# Substitutions in a minibinder against a DUF1905 protein

The target is a bacterial DUF1905 domain-containing protein. Its site combines an aromatic patch, neighbouring basic residues and a loop bearing glutamate, proline and glycine.

Target sequence: MSDHVFHAQVWEHSPDEPGSRHFLTLPADVAEDVAFEAGPRGGFGSVRVEVTVGRSTWRTSLFPDSKAGTFVLPMKKPVRLANDLHAGDTCEVRLTLVGS

Starting minibinder, 93 residues: EKKIILKKSVISRNEDGTLSVKDKLEDEKYYLIGFDYKNKKLYIYDDDKDEEYSFELNDFKKIDKFLAKRFSKEARKELIKLIKKEYKKSLKQ

A model of the two together, with the target as the first chain:
Amino acid sequence: MSDHVFHAQVWEHSPDEPGSRHFLTLPADVAEDVAFEAGPRGGFGSVRVEVTVGRSTWRTSLFPDSKAGTFVLPMKKPVRLANDLHAGDTCEVRLTLVGS
Amino acid sequence: EKKIILKKSVISRNEDGTLSVKDKLEDEKYYLIGFDYKNKKLYIYDDDKDEEYSFELNDFKKIDKFLAKRFSKEARKELIKLIKKEYKKSLKQ
């Protein structure tokens, strides 16, 4: 399994609502590599990954954004708080696909 | 986009036909519900646990039992109603 290392900006889905969900968007070249490495996908079309950002390493799922031709990565509140990350901030992401 | 606003949660229909269920009180607690009409499947993703579940779209008893463990009575009732509508839609495809 290949490591993918990239930078991405944190964004909010619904900035006007309390508890707004936050995401990163994979760069197009990384998304293409992830889709190829994952192969056929069922269910939601999601890809399971292990992610490292700053001091946090966790497992989550990438979700396809078909209109943009990429994936989005959920940036959950505990990870954001641990790393002092806010919408608009850029962070380095290390990502590896996790087999089932 | 139509929202169903309940006491403890909000049910939203996304553009791709999936449903989002967001908890009003627990920050960023969220479920995604998807429909596969071709294979007649229902998928539920628990974002908090990063877990995905799969059901036969017509297995309302099993689906309801799953919902009862995770959602308020009010949300469960609305979700089952919506799921039954999606099942009817699947019979035309």

All structures and outcomes are computed predictions of the interface, untested by experiment. Each variant is built on and compared with the incumbent, the best design so far. Substituted positions always belong to the binder.

## 1. D27→S, E52→W

Loop residue D27 forms a salt bridge with target K77, and strand residue E52 rests against target F44. The modelled interface deteriorates sharply. No reliable pose emerges, perhaps reflecting the lost charge pair or tryptophan's bulk.

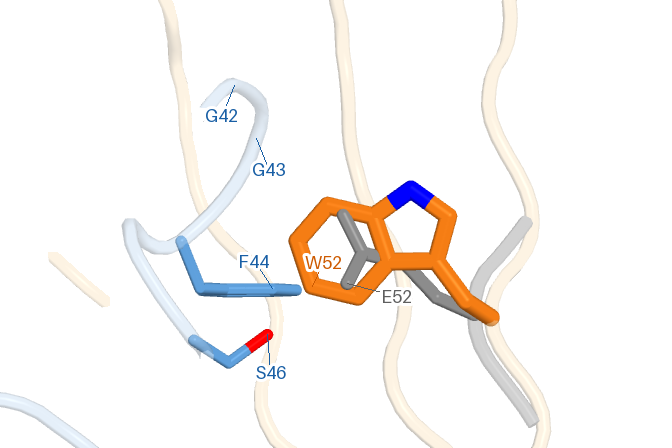
E52→W overlaid on the incumbent's pose near target F44 and S46, with the old side chain gray, the new orange and target residues blue. Each close-up shows one of several predicted models, with close polar atoms joined by dashes; a bond that most other predictions lack is treated as absent in the text.

## 2. E15→D, D27→L, D50→H

Loop residues E15 and D27 pair with target K67 and K77, while strand residue D50 engages target R48, T60 and S61. The predicted effect is strongly negative. Placement becomes uncertain, possibly because two acids facing basic residues disappear.

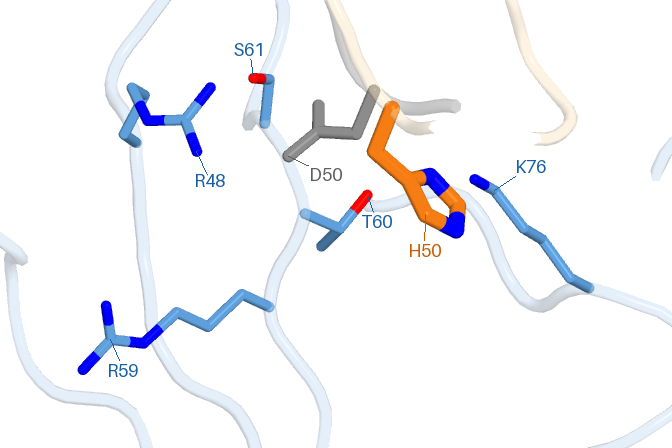
D50→H overlaid on the incumbent's pose near target R48, T60 and S61.

## 3. K22→D, D47→P

Strand residue K22 pairs with target E17 and hydrogen-bonds to the adjoining backbone. Loop residue D47 engages target R21 and K76. The modelled interface deteriorates greatly, leaving no dependable pose. Aspartate may repel target E17, and proline may distort the binder's loop.

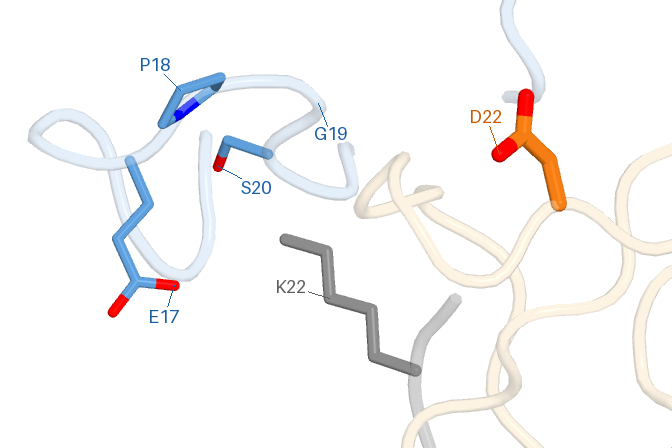
K22→D overlaid on the incumbent's pose near target E17, P18 and G19.

## 4. E15→I, E28→Q, E52→Y

These glutamates contact target K67, K77 and F44, respectively. A large negative effect is predicted. Without a settled pose, reduced attraction to the basic site is only a possible cause.

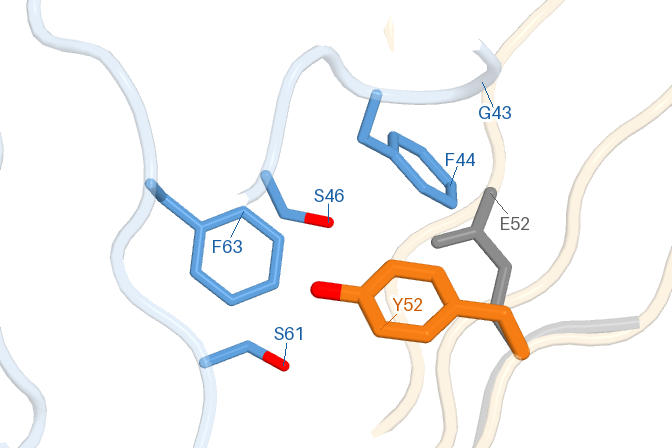
E52→Y overlaid on the incumbent's pose near target F44, S46 and S61.

## 5. K22→L, E28→T, L32→W

K22 pairs with target E17, loop residue E28 contacts target K77, and strand residue L32 lies against target F44 and F63. The modelled interface deteriorates severely. The arrangement is unresolved, but tryptophan might crowd the aromatic patch.

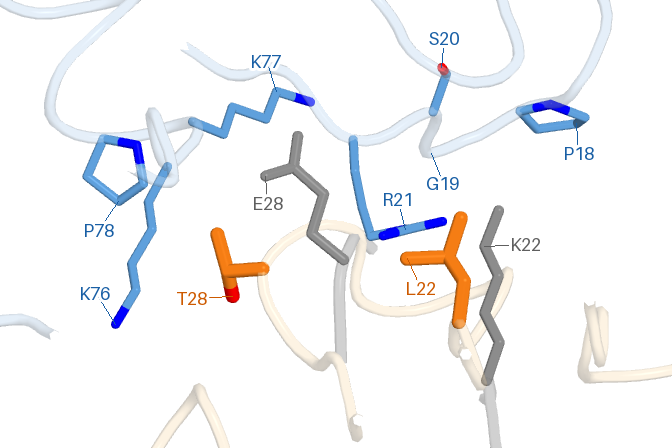
E28→T and K22→L with target P18, G19 and K77.

## 6. E15→W, Y45→S

E15 pairs with target K67, and strand residue Y45 nestles against target F44, S61 and F63. The predicted effect is heavily negative, with no trustworthy pose. Serine probably leaves the ring's space unfilled.

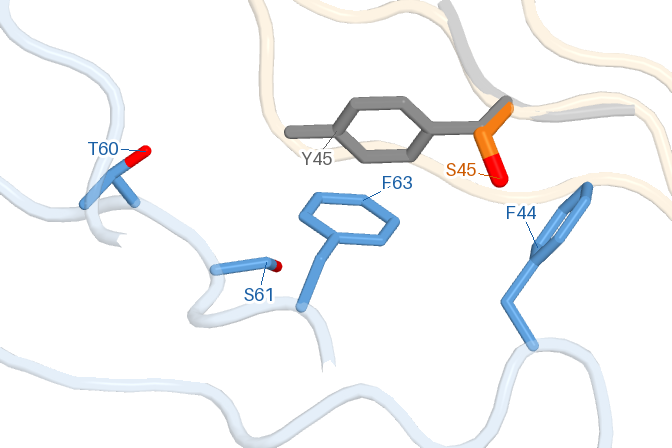
Y45→S overlaid on the incumbent's pose near target F44, S61 and F63.

## 7. E28→D, L32→E, D50→E

E28 touches target K77, L32 meets the aromatic patch, and D50 pairs with target R48. The modelled interface deteriorates markedly. The binder cannot be placed reliably, perhaps because burying glutamate against phenylalanines is costly.

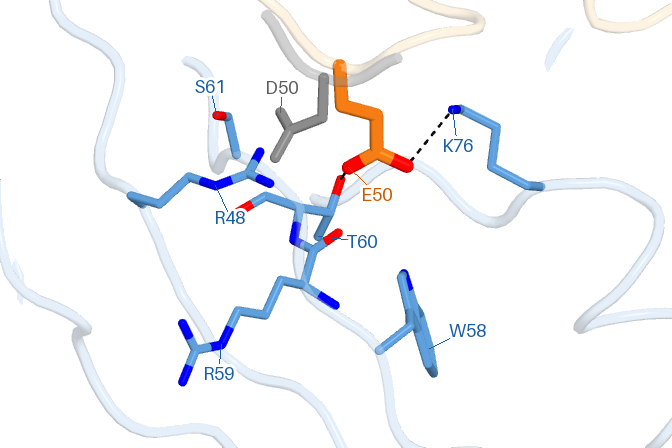
D50→E with target R48, T60 and S61.

## 8. Y43→I, D47→G, D48→E

Strand residue Y43 covers target G43 and F44, D47 pairs with target R21, and loop residue D48 grazes target K76. Here the predicted effect is negative. I43 and E48 keep the same partners, but G47 loses the salt bridge, and binder D27 and E28 leave target K77. These losses may outweigh a new pairing of D27 with target R80.

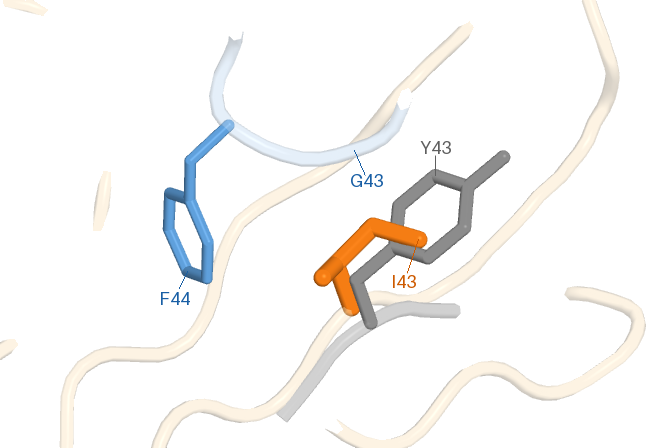
Y43→I with target G43 and F44.

## 9. L32→V, G34→I, D48→W

L32 meets the aromatic patch, its strand neighbour G34 skims target F44, and D48 lightly contacts target K76. The modelled interface deteriorates steeply. No clear pose remains, and added bulk at 34 or 48 could be responsible.

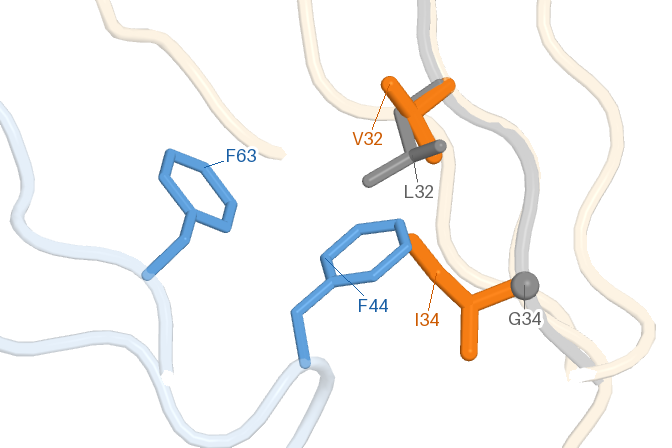
L32→V and G34→I overlaid on the incumbent's pose near target F44 and F63.

## 10. E15→R, Y45→E

E15 pairs with target K67, while Y45 sits on the aromatic patch. The predicted effect is strongly negative, leaving placement uncertain. Arginine may repel the lysine, and glutamate probably replaces a packed ring poorly.

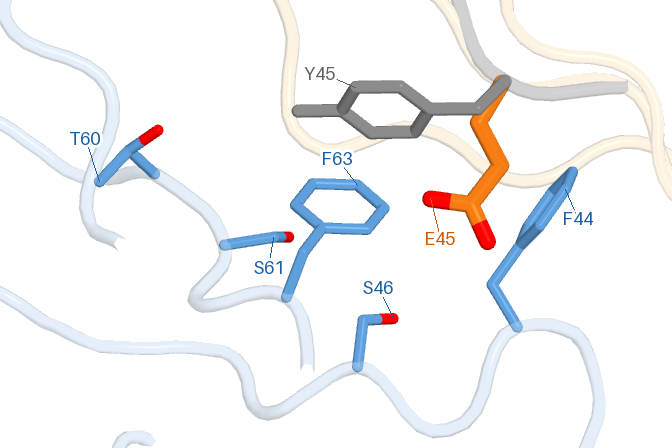
Y45→E overlaid on the incumbent's pose near target F44 and F63.

## 11. D27→Y, D50→S

D27 and D50 form salt bridges with target K77 and R48, and D50 also hydrogen-bonds to target S61. The modelled interface improves, and both substitutions carry forward, displacing the starting design.

Y27 now lies against target P18 and G19. S50 keeps a backbone hydrogen bond to target R48 and packing with T60, and adds a hydrogen bond to target K76. Binder Y45 and E52 gain hydrogen bonds to target T60 and S61, respectively. Ring packing and the rearranged polar network may together outweigh the lost salt bridges.

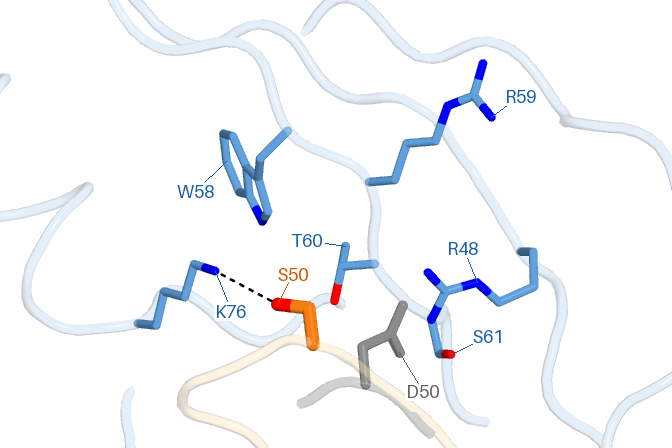
D50→S with target R48, T60, S61 and K76.

## 12. Y27→L, E28→D, D47→E

In the new incumbent, Y27 covers target P18 and G19, E28 contacts target K77 and R80, and D47 brushes target P74 and K76. A large negative effect is predicted, without a reliable pose. Leucine may fit the target loop less well than a flat ring.

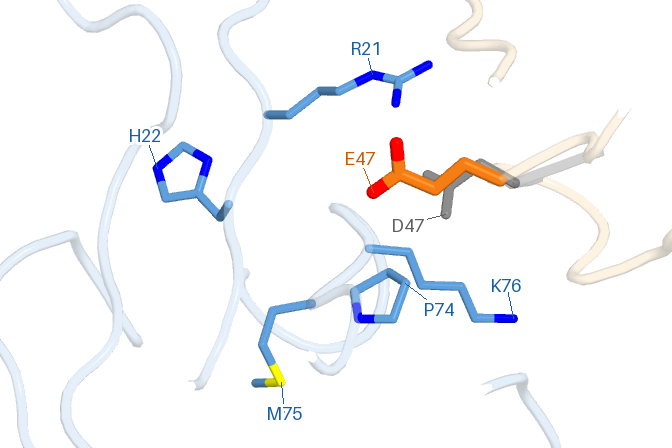
D47→E with target R21, P74 and K76.

## 13. K22→F, Y27→H, D48→Q

K22 engages target E17 and G19, Y27 covers target P18 and G19, and D48's backbone hydrogen-bonds to target K76. The predicted effect is positive, and all three substitutions join the incumbent.

F22 and H27 both press against target P18 and G19, with H27 also hydrogen-bonding to the G19 backbone. Q48 keeps the backbone bond. Proline and glycine plausibly offer a good surface for two rings, offsetting salt bridges lost from binder positions 15, 22 and 28.

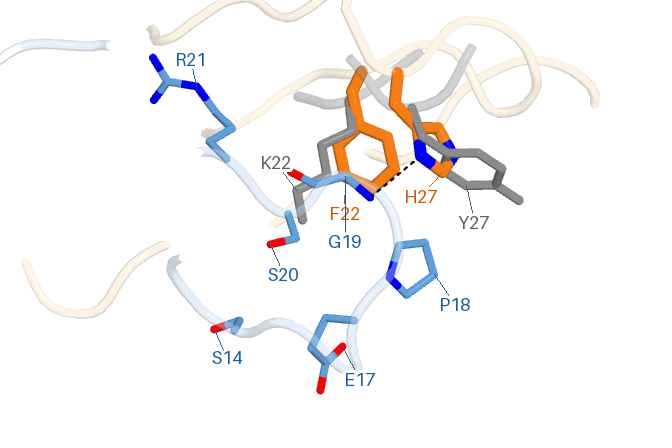
K22→F and Y27→H with target E17, P18 and G19.

## 14. E15→D, H27→Y, G34→K

E15 now lacks a steady partner, H27 holds target P18 and G19, and G34 skims target F44. The modelled interface deteriorates. Y27 makes backbone hydrogen bonds to the target loop, and K34 reaches target G43 and F44. However, binder F22 shifts to target R21 and binder Y45 loses its bond to target T60, so the new contacts may displace better ones.

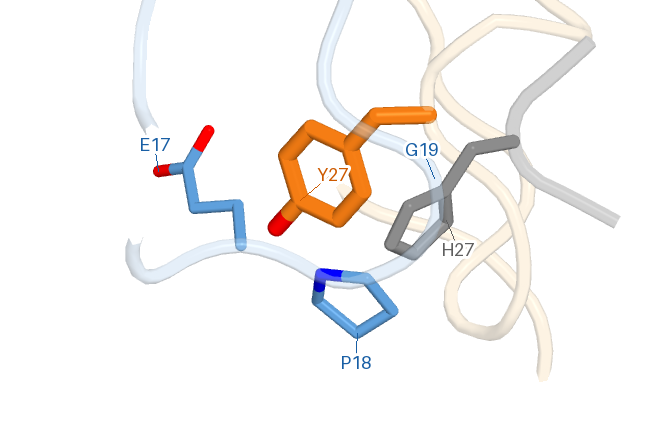
H27→Y with target E17, P18 and G19, the incumbent overlaid on the variant's pose.

## 15. K3→R, H27→Y, I33→L

Strand residue K3 pairs with target E17, H27 hydrogen-bonds to target G19, and strand residue I33 grazes target F44. The predicted effect is strongly negative. R3 has no steady partner, Y27 packs without the hydrogen bond, and binder Q48 releases target K76. These polar losses probably contribute, since L33's contact is unchanged.

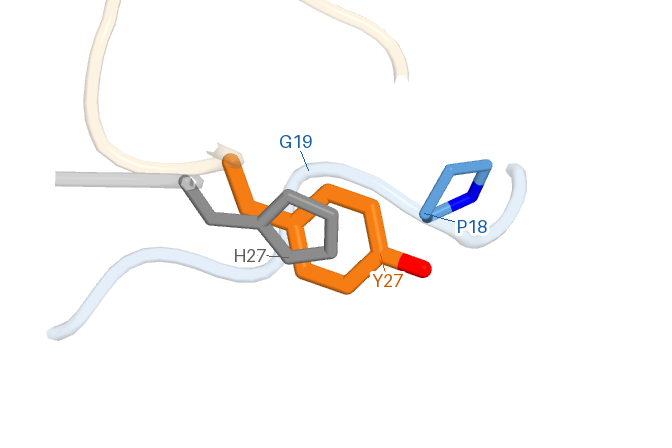
H27→Y with target P18 and G19.

## 16. K3→R, Y30→S, I33→L

K3 pairs with target E17 and I33 grazes target F44, while strand residue Y30 packs against and hydrogen-bonds to target R21. The modelled interface deteriorates. R3 and S30 scarcely reach those partners, and new packing of binder D47 against target R21 apparently fails to compensate.

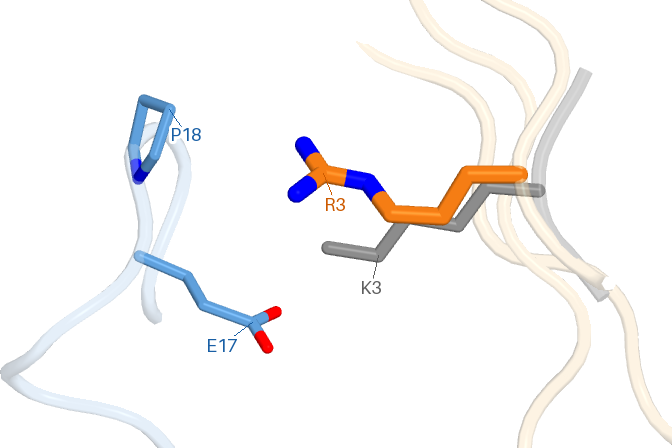
K3→R with target E17 and P18.

## 17. Y45→V, E52→M

Y45 contacts target F44, T60, F63 and P74, and E52 hydrogen-bonds to target S46 and S61. The predicted effect is severely negative. Neither new side chain can sustain the polar network, which may explain the lack of a settled pose.

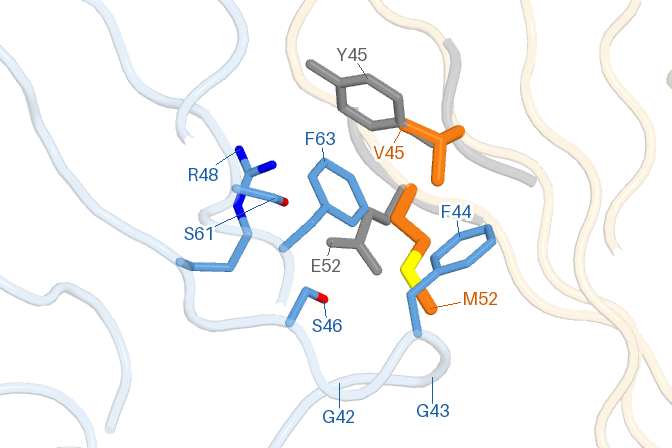
E52→M and Y45→V overlaid on the incumbent's pose near target F44, S46 and S61.

## 18. L32→V, Y45→L

Both residues touch target F44, and Y45 also reaches target T60, F63 and P74. The modelled interface deteriorates sharply. The replacements stay on the aromatic patch, but L45 misses target T60 and P74, and binder K3 and F22 lose their hold on the target loop. Hydrophobicity alone seems insufficient here.

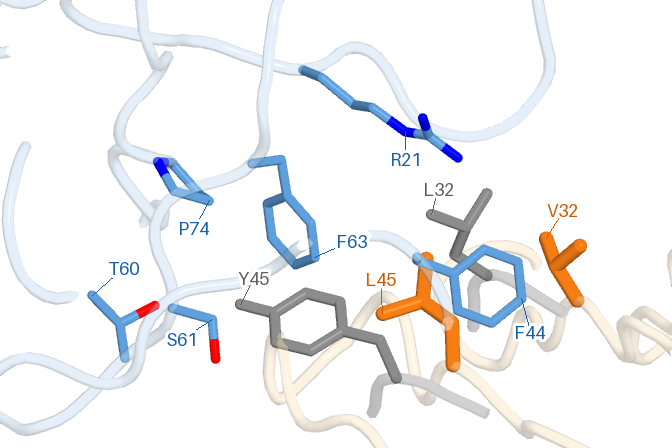
Y45→L and L32→V with target F44, T60, F63 and P74.

## 19. E28→S, Y45→R, E52→Q

E28 brushes target K77, Y45 occupies the aromatic patch, and E52 bonds to target S46 and S61. A large negative effect is predicted. Placement is uncertain, perhaps because arginine brings charge onto a nonpolar surface.

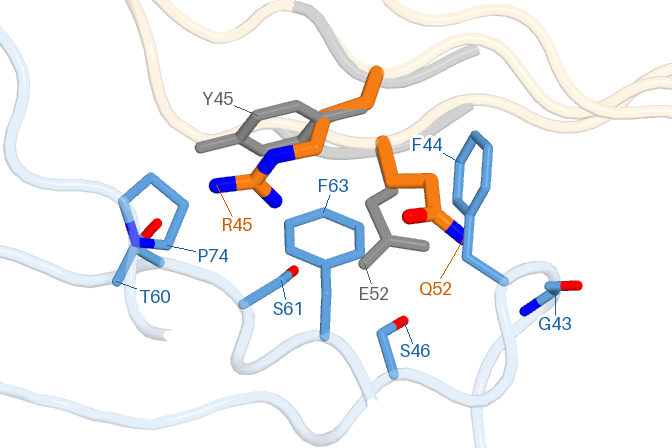
Y45→R and E52→Q overlaid on the incumbent's pose near target F44, S46 and F63.

## The resulting design and the target's preferences

Variant 13 is the best overall, carrying K22→F, D27→H, D48→Q and D50→S. Its interface is confidently predicted and greatly improves on the starting model.

Final sequence: EKKIILKKSVISRNEDGTLSVFDKLEHEKYYLIGFDYKNKKLYIYDDQKSEEYSFELNDFKKIDKFLAKRFSKEARKELIKLIKKEYKKSLKQ

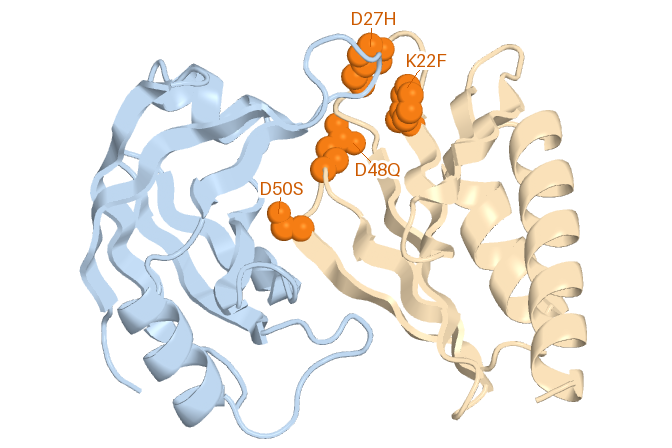
The final complex, with the target pale blue, the binder pale orange and side chains that differ from the start as orange spheres.

Because substitutions always come in groups, preferences at single positions are inferences. The predictions favor binder L32, Y43 and Y45 around target F44. Tyrosine at 45 supplies both a ring and a hydrogen bond, and every variant replacing it fares far worse. Against target P18 and G19, they favor flat rings, with phenylalanine at 22 and a hydrogen-bonding histidine at 27.

Around these patches, the favored binder has K3 for target E17, Y30 and D47 for target R21, a small polar S50 near target T60 and K76, and E52 for target S46 and S61. The predictions argue against charged or resized side chains at 32 and 45, and against giving up polar contacts without gaining packing or hydrogen bonds in return.